# Reading an antibody interface on a homing endonuclease domain protein

A glutamate on one of the target's helices stands out in this site: in the starting model, the antibody's heavy chain gathers hydrophobic, aromatic and charged side chains around it. The target is a DOD-type homing endonuclease domain-containing protein from the Patescibacteria group, possibly just one domain of it. Every structure and outcome here is computed, with nothing measured in a lab.

The target: MAYVLGFFIADGSMTVNPRGSKYLDFHITDGDLLFKIREVLNSNHKIGEKVLPHQKKVYRLQIGSKKMFSDLLKLGVKPRKTGHEIMPDVPNNCFRNFLRGYFDGDGNVWCGYSHKKNHSQPILTLVTVFTSKGEYFLRSIKRLLTERLELKGGIGYHSRAYRLNYSVVDSIKLYTFMYQDLMNDLFLARKKKVFEEFIKIRGPVV

The starting Fv: VH: QVQLVQSGAELKKPGSSVKVSCKASGYTLDWEVINWVKQAPGQGLEWIGRISAYRGITHYNQDFKDKATLTVDKSTNTAYMELSSLRSEDTAVYYCARLSVAGRPDWGQGTLVTVSS VL: DIQMTQSPSTLSASVGDRVTITCKASENIYQELSWYQQKPGKAPKLLIYGAFILRTGVPSRFSGSGSGTDFTLTISSLQPDDFATYYCGQSSDLPLTFGQGTKVEVK

A model of the two together, with the target as the first chain:
């Protein structure tokens, strides 16, 4: 459930129809992940398919639940994002699952060669980024990661959003934190693979 | 019932050491970060440091780096602070606390450490 | 180290008064500020975190505002239970630091 909460905060929405009915909406391009999310929510709602311009497929899950809607409000999750979002009150033993869910929604990881000053050849790099319109939300994540993992991230503002960035050493620590001893398949495989391919090439960084 | 319960008051001589315990009840420390705070008589609050039980990562206030040692024993669900080379200015109430969790901080009841000859 | 300066150090007030306590940080701490209440012989109690977020169970007469370096705790109508010492604390950078305290006393 903490994974689904993190993912929902990143890519989900809360809606109220004209008749007052309350819905949770998921729209993502990864249909397999959405089916897994539906299983976790113990829902039998249909997952719809919509083809956007340029033939891009988007999958949708809409769940009507007054209880889930109310529970999200109690956690500080609101129908409209204002840039003043707060970190929901997540138990500490669930934080790693929450973080993975948010990462899969609004995070990014990339691995590639870059040219560094004072280097005769490009070096392989790994960077992890968390994105939000809420500065306080990202600073809360940064604080929680620093105290548990000693990560040294920076927050910048770019393209109307805040970004929390982590370099190679910290990205490896994040990989271990999000994925080690994971007993289920609640993750976006393409993001997890980026870490793993880097580790295969470079090996663990201390 | 969730709480942090600290060991009782200590009366110590200068030059000795003391180990204050902080036992979690109603939850496990395995994922917690325990902070330690000093309050000298009639004074404000001073952060000593913290320990993350997840990987044993510690952060110390530089003023306490050579004074305090923080540990966690997961098997007894107890955090510890050891103060070494005690002096009269170490006389204070010492608190353990969860400070960084949104909406869920709790503090131990405090442990009075008195250092006198 | 980030210095936290509270004002006033002592405040005399009557039940029903609007009470305002200020806290100034020596550098930008964004919204990473908490307010604590402490009564004699007791541990501090969190009232507000994130500069403005009221902890569950804290009466709505307490409110917080501010960001950056200047922060305010307001008690809209002081009650007998509110006579205590108040501290602000920042969590933006290590070491964590607290203001020196504001004692709210009976007038």
């Amino acid at each position: 459930m903490a994974y689904v909460l993190g993912f929902f905060i990143a890519d989900g929405s809360m809606t109220v129809n004209p008749r007052g009915s309350k819905y949770l909406d998921f729209h993502i391009t990864d249909g397999d992940l959405l089916f897994k999310i539906r299983e976790v929510l113990n829902s039998n709602h249909k997952i719809g398919e919509k083809v956007l311009p340029h033939q891009k497929k988007v999958y949708r899950l809409q769940i009507g639940s007054k209880k889930m809607f109310s529970d999200l409000l109690k956690l500080g999750v609101k129908p409209r994002k204002t840039g003043h979002e707060i970190m929901p009150d997540v138990p500490n033993n669930c934080f790693r699952n929450f973080l993975r869910g948010y990462f899969d929604g609004d995070g990014n990881v990339w691995c590639g060669y870059s040219h560094k000053k004072n280097h005769s050849q490009p070096i392989l790099t790994l960077v992890t980024v968390f994105t939000s319109k809420g500065e306080y939300f990202l600073r809360s994540i940064k604080r929680l990661l620093t105290e548990r993992l000693e990560l040294k991230g920076g927050i910048g503002y770019h393209s109307r959003a805040y970004r929390l960035n982590y370099s190679v050493v910290d990205s490896i620590k994040l990989y271990t934190f999000m994925y080690q001893d994971l007993m289920n398949d609640l993750f976006l495989a393409r993001k997890k693979k980026v870490f793993e391919e880097f580790i295969k090439i470079r090996g663990p960084v201390v | 019932q969730v709480q942090l319960v600290q060991s009782g008051a200590e009366l110590k001589k200068p030059g000795s050491s003391v180990k204050v315990s902080c036992k979690a009840s109603g939850y496990t420390l395995d994922w917690e970060v325990i902070n330690w705070v000093k309050q000298a008589p009639g004074q404000g609050l001073e952060w000593i440091g913290r320990i993350s039980a997840y990987r044993g990562i510690t952060h110390y206030n530089q003023d306490f780096k050579d004074k305090a040692t923080l540990t966690v024993d997961k098997s007894t669900n107890t955090a510890y602070m050891e103060l070494s080379s005690l002096r009269s200015e170490d006389t204070a109430v010492y608190y353990c606390a969860r400070l960084s969790v949104a909406g869920r901080p709790d503090w131990g009841q405090g442990t009075l450490v008195t250092v006198s000859s | 180290d980030i210095q936290m300066t509270q004002s006033p150090s002592t405040l005399s007030a009557s039940v029903g008064d609007r009470v305002t306590i200020t806290c100034k940080a020596s550098e930008n701490i964004y919204q990473e500020l908490s307010w604590y209440q402490q009564k004699p012989g007791k541990a501090p109690k969190l009232l507000i975190y994130g500069a403005f977020i009221l902890r569950t169970g804290v009466p709505s007469r307490f409110s917080g505002s501010g960001s950056g370096t200047d922060f305010t705790l307001t008690i809209s109508s002081l009650q007998p239970d509110d006579f205590a010492t108040y501290y602000c604390g920042q969590s933006s950078d290590l070491p964590l630091t607290f203001g020196q305290g504001t004692k709210v006393e009976v007038k």

Numbering runs sequentially along each chain, rather than following an antibody scheme. Binder residues are labelled VH or VL, and the others belong to the target.

That glutamate is E147, which forms a salt bridge with VH R50 and lies against VH V33 and VH H59. Nearby, VH Y54 and VH I57 cover L149, while VH W31 and VH E32 meet N92. VL Y30 and VL E32 face the helix carrying R139 and R143. Each design is built on the best so far, called the reference, and compared with it.

## CDR-H2 and the arginine-bearing helix

The model suggests that VH S52->L with VL S91->Y leaves affinity for the target far lower than before. Both serines sit at close quarters with the target, VH S52 brushing E147 and R148, and VL S91 brushing R143. The variant has no reliable pose. Larger side chains may crowd these spots, though either substitution could be responsible.

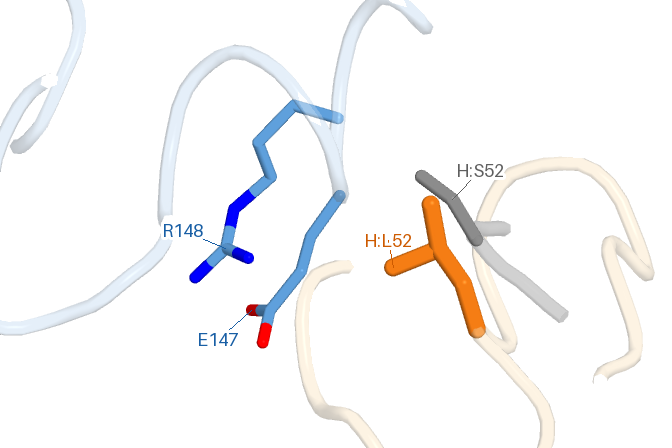
VH S52->L beside E147 and R148, with the old side chain in gray, the new one in orange and target residues in blue. In every panel, a dashed line is a polar contact in that particular model; a bond that most other predictions lack is treated as absent in the text.

The VL E32->F substitution enhances predicted affinity. The glutamate, in CDR-L1, rests against R139 and forms a salt bridge with R143. Phenylalanine gives up that bridge but lies along Y136, R139, S140 and R143. Arginines offer flat guanidinium groups and long aliphatic stems as well as charge, so a ring covering them plausibly gains more than an exposed ion pair provides. This design becomes the reference.

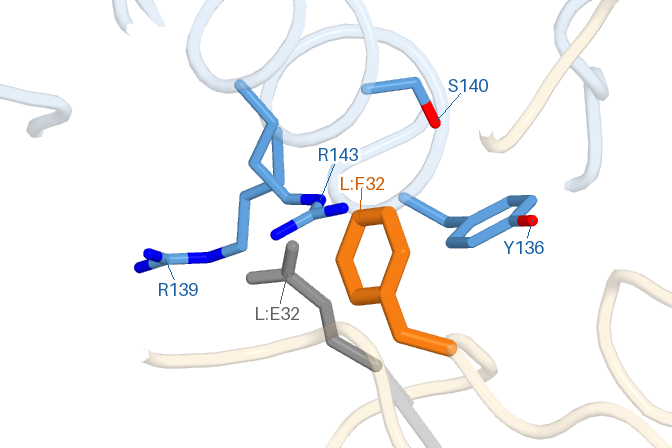
VL E32->F with Y136, R139, S140 and R143.

The VH R55->I variant is predicted to leave the binder much less able to bind. The arginine, in CDR-H2, only grazes R148, L149, T176 and Q180, whereas isoleucine settles against L149. That looks like a fair trade, so the contacts do not explain the loss. Perhaps this partly polar rim suits a long, flexible, charged side chain. The arginine stays.

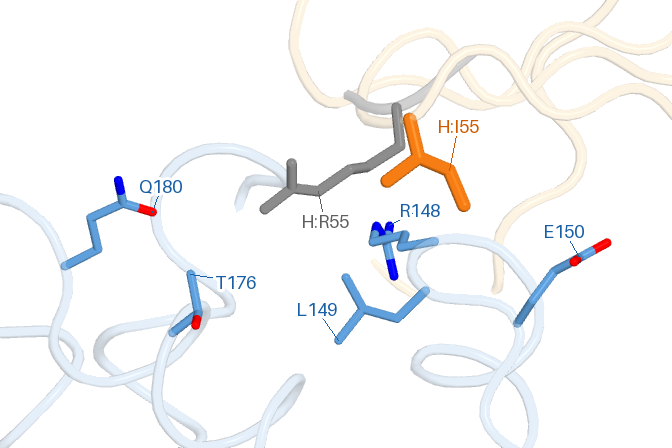
VH R55->I with R148, L149, E150, T176 and Q180.

## VL position 32 and the loops around it

If I had to sum up the prediction for VH A102->D with VL F32->Y in a word, it'd be worse. The antibody adopts a different pose. VH A102, in CDR-H3, skims the loop from M87 to V90, but the aspartate ends up just touching V169. VL Y32 leaves the arginine-bearing helix, hydrogen bonds to E197 and lies against K200 and I201. An aspartate near D89 could be repelled, or the added hydroxyl could fit poorly at the old site. This design cannot separate the two, and neither is kept.

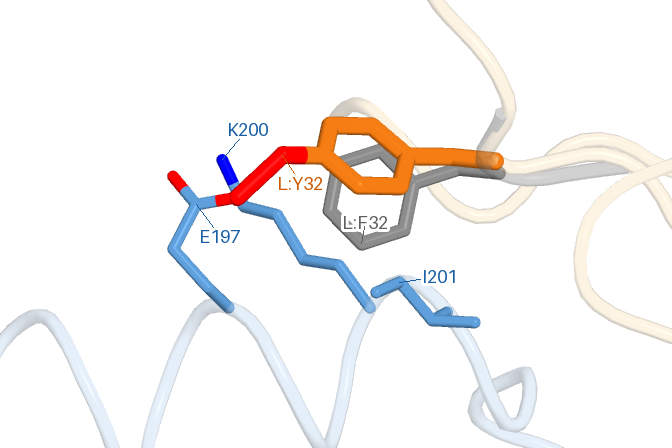
VL F32->Y with E197, K200 and I201, the old binder laid onto the new pose.

The model suggests that VL F32->V with VL G50->L leaves affinity far below the reference. No dependable pose emerges. Valine has much less reach than the ring spanning Y136 to R143, and leucine adds bulk in CDR-L2 where glycine just meets Y136. Lost coverage, crowding or both could be at work.

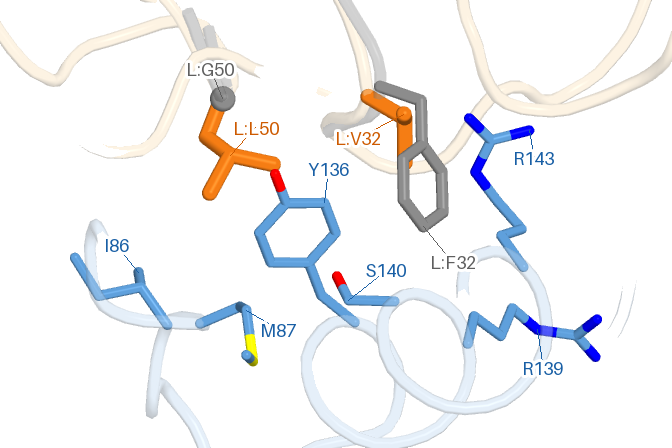
VL F32->V and VL G50->L with I86, M87, Y136, R139, S140 and R143, the variant laid onto the earlier design's pose.

On its own, the VL F32->L substitution sharply reduces predicted affinity. The model can no longer place the antibody with confidence. Leucine is hydrophobic too, but branched where phenylalanine is flat, which suggests that the surface formed by Y136 and the arginines rewards the ring's shape. VL F32 remains.

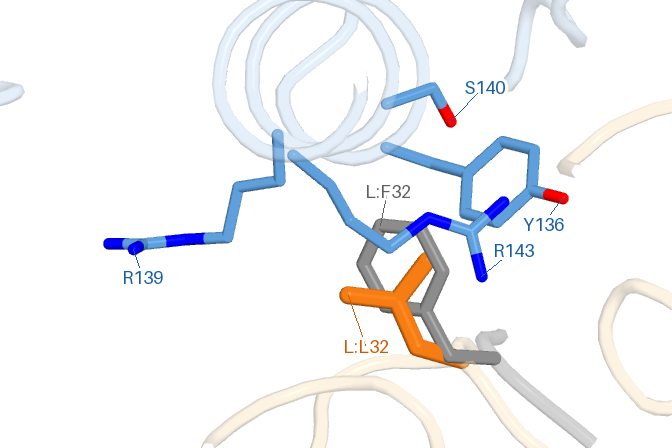
VL F32->L with Y136, R139, S140 and R143.

## Around N92 and D89

The VH E32->D variant is expected to leave the binder far less able to bind. This CDR-H1 glutamate both hydrogen bonds to N92 and rests against it, and with aspartate there is no trustworthy pose. The charge is the same and the side chain is one methylene shorter, so reach or geometry probably matters. The reference is unchanged.

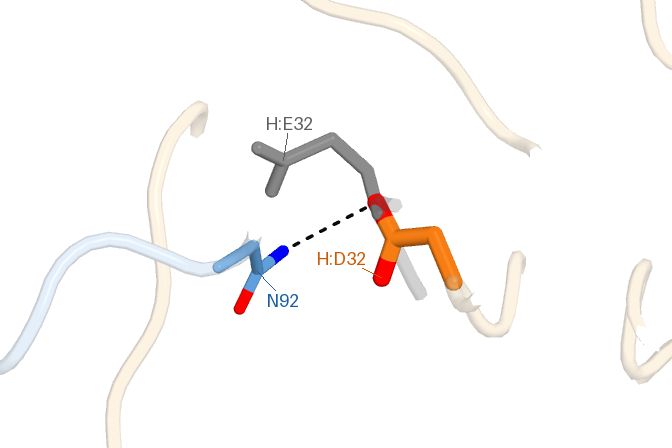
VH E32->D beside N92.

In a word, the prediction for VH L99->W with VL S91->T is better. VH L99, in CDR-H3, has no consistent contact with the target, while the tryptophan variant makes a backbone hydrogen bond to N92. In CDR-L3, the reference's backbone hydrogen bond from VL S91 to R143 fades to a light touch with threonine. The tryptophan may help by shaping its loop, but neither substitution is tested alone, so the credit belongs to the pair. Both enter the new reference.

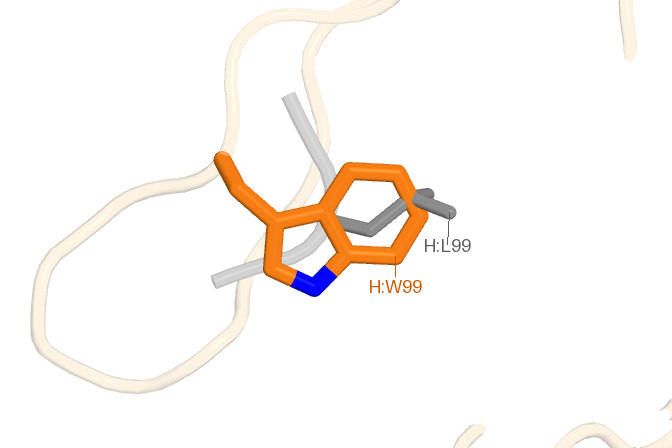
VH L99->W, with no target residue close enough to be drawn.

The model suggests that VH E32->D, made on this new reference, again leaves affinity far lower. The glutamate still hydrogen bonds to N92 and lies against it, and shortening it again leaves the pose uncertain. The added backbone bond to N92 apparently cannot stand in for it.

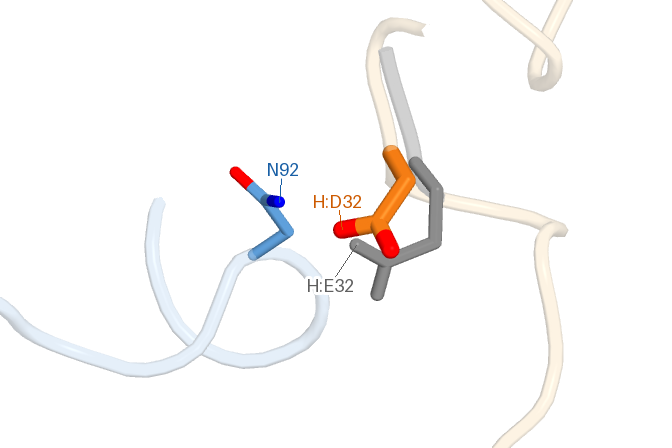
VH E32->D beside N92, the variant laid onto the earlier design's pose.

The VH S100->H substitution is about neutral for predicted affinity. The serine hydrogen bonds to D89, whereas histidine only brushes D89 and N92. The backbone hydrogen bond from VH A102 to D89 disappears as well. That these losses cost so little suggests that the bonds to this loop are not decisive. With no gain, the serine stays.

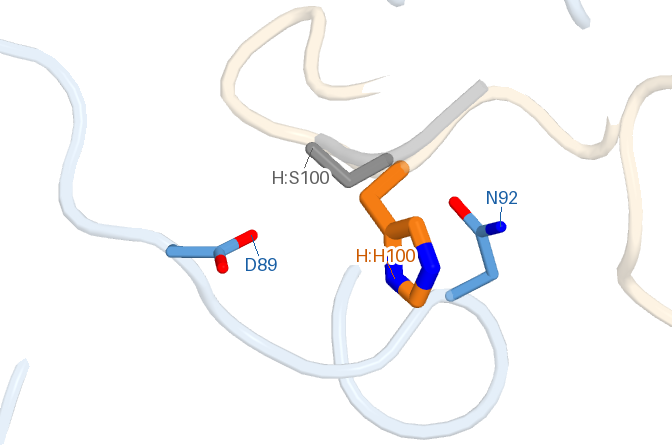
VH S100->H with D89 and N92.

## CDR-H1, CDR-H2 and the patch around E147

The variant combining VH E32->D and VH R55->I is predicted to leave the binder less able to bind. Here aspartate does hydrogen bond to N92, though without the glutamate's packing, and VH V101 gains a backbone bond to the same residue. Isoleucine grazes R148 and L149, losing the arginine's light contact with T176 and Q180, and VH H59 comes away from E147. The drop is milder than either substitution caused alone, which the contacts do not clearly explain. Neither is kept.

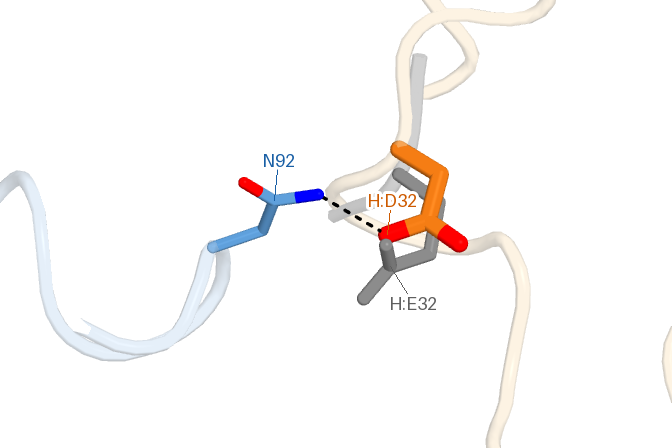
VH E32->D beside N92.

Summed up briefly, the forecast for VH R55->I with VL L96->Y is much worse. Isoleucine again makes only glancing contact with R148 and L149. VL L96, in CDR-L3, has no stable target contact, and tyrosine just reaches R143 and E147. Meanwhile VH H59 loses its packing on E147, and VH V101 its packing on L144. The tyrosine may disturb its neighbours, but VH R55->I is costly even alone, so the blame cannot be divided.

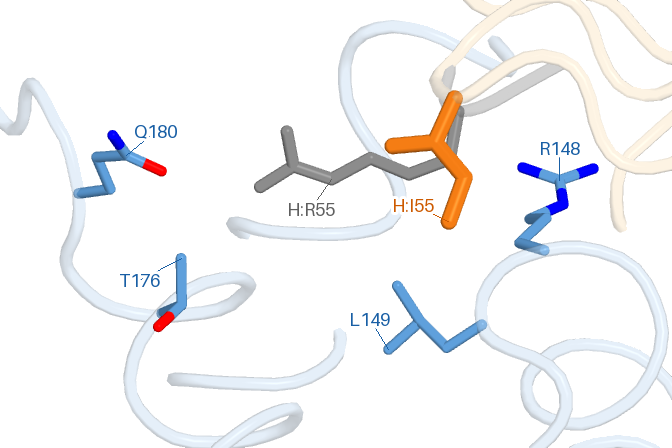
VH R55->I with R148, L149, T176 and Q180.

The model suggests that VH W31->Y with VH I57->K leaves affinity far lower than the reference. No convincing pose forms. In the reference, the tryptophan spreads across N92, N93 and R96, and the isoleucine sits on L149 and E150. Tyrosine offers a smaller ring and lysine brings charge to a hydrophobic contact, so either could hurt.

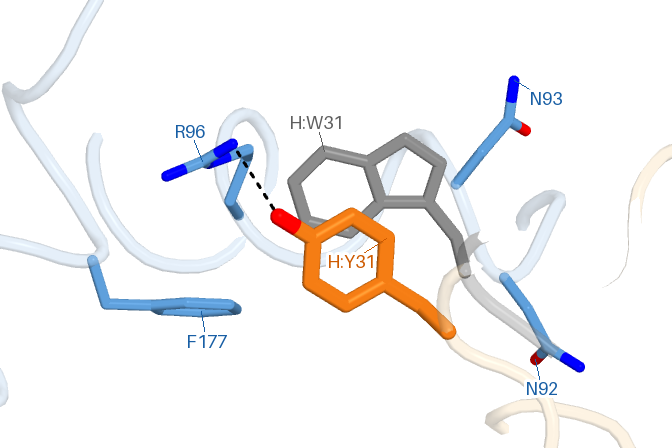
VH W31->Y with N92, N93, R96 and F177.

Taken alone, the VH I57->K substitution greatly reduces predicted affinity. Lysine might seem a natural partner for E150, yet the model finds no settled pose. Covering L149 with a compact hydrophobic side chain probably matters more than a possible salt bridge. This substitution is enough to account for the previous result, leaving the effect of VH W31->Y unknown.

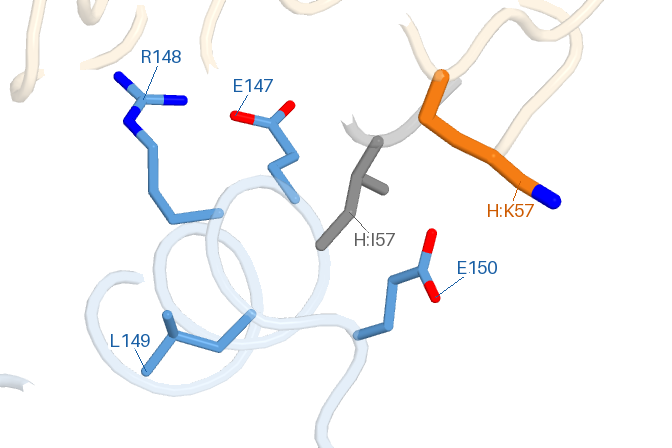
VH I57->K with E147, R148, L149 and E150.

## What the target wants

The best design carries VL E32->F, VL S91->T and VH L99->W. Its predicted binding is far better than the starting design's, and its interface is modelled with confidence.

Its sequence: VH: QVQLVQSGAELKKPGSSVKVSCKASGYTLDWEVINWVKQAPGQGLEWIGRISAYRGITHYNQDFKDKATLTVDKSTNTAYMELSSLRSEDTAVYYCARWSVAGRPDWGQGTLVTVSS VL: DIQMTQSPSTLSASVGDRVTITCKASENIYQFLSWYQQKPGKAPKLLIYGAFILRTGVPSRFSGSGSGTDFTLTISSLQPDDFATYYCGQTSDLPLTFGQGTKVEVK

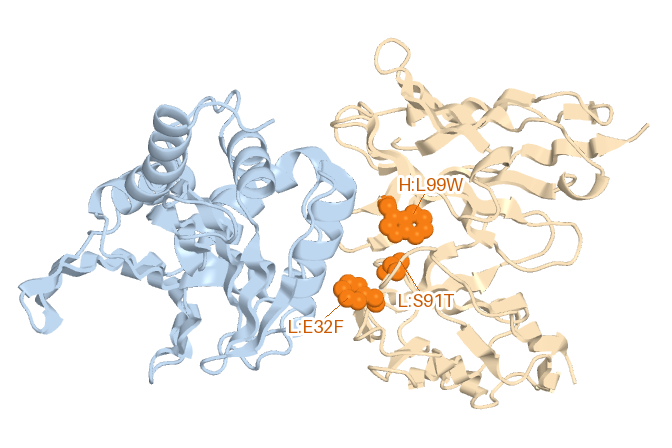
The whole final complex, with the target in pale blue, the binder in pale orange and the side chains that differ from the start as orange spheres.

The predictions favor a flat aromatic ring, specifically phenylalanine, at VL 32 against Y136, R139, S140 and R143. They favor the full reach of glutamate at VH 32 for N92, a hydrophobic isoleucine at VH 57 over L149, and arginine at VH 55 despite its faint contacts. Tryptophan at VH 99 and threonine at VL 91 are favored as a pair, while VH 100 accepts serine or histidine.

Other modelled contacts are never tested in isolation but look worth preserving. VH R50 pairs with E147 and VH R104 with D89. VH W31 covers N92, N93 and R96, VH Y54 meets L149 and F177, and VH V101 nestles among M87, V90, F95 and L144.

The predictions argue against replacing the VL 32 ring with an aliphatic side chain, shortening VH E32, putting isoleucine at VH 55 or putting lysine at VH 57. Large side chains at VH 52, VL 50, VL 91 and VL 96, and an acid at VH 102, also deserve caution, although each appears only alongside another substitution.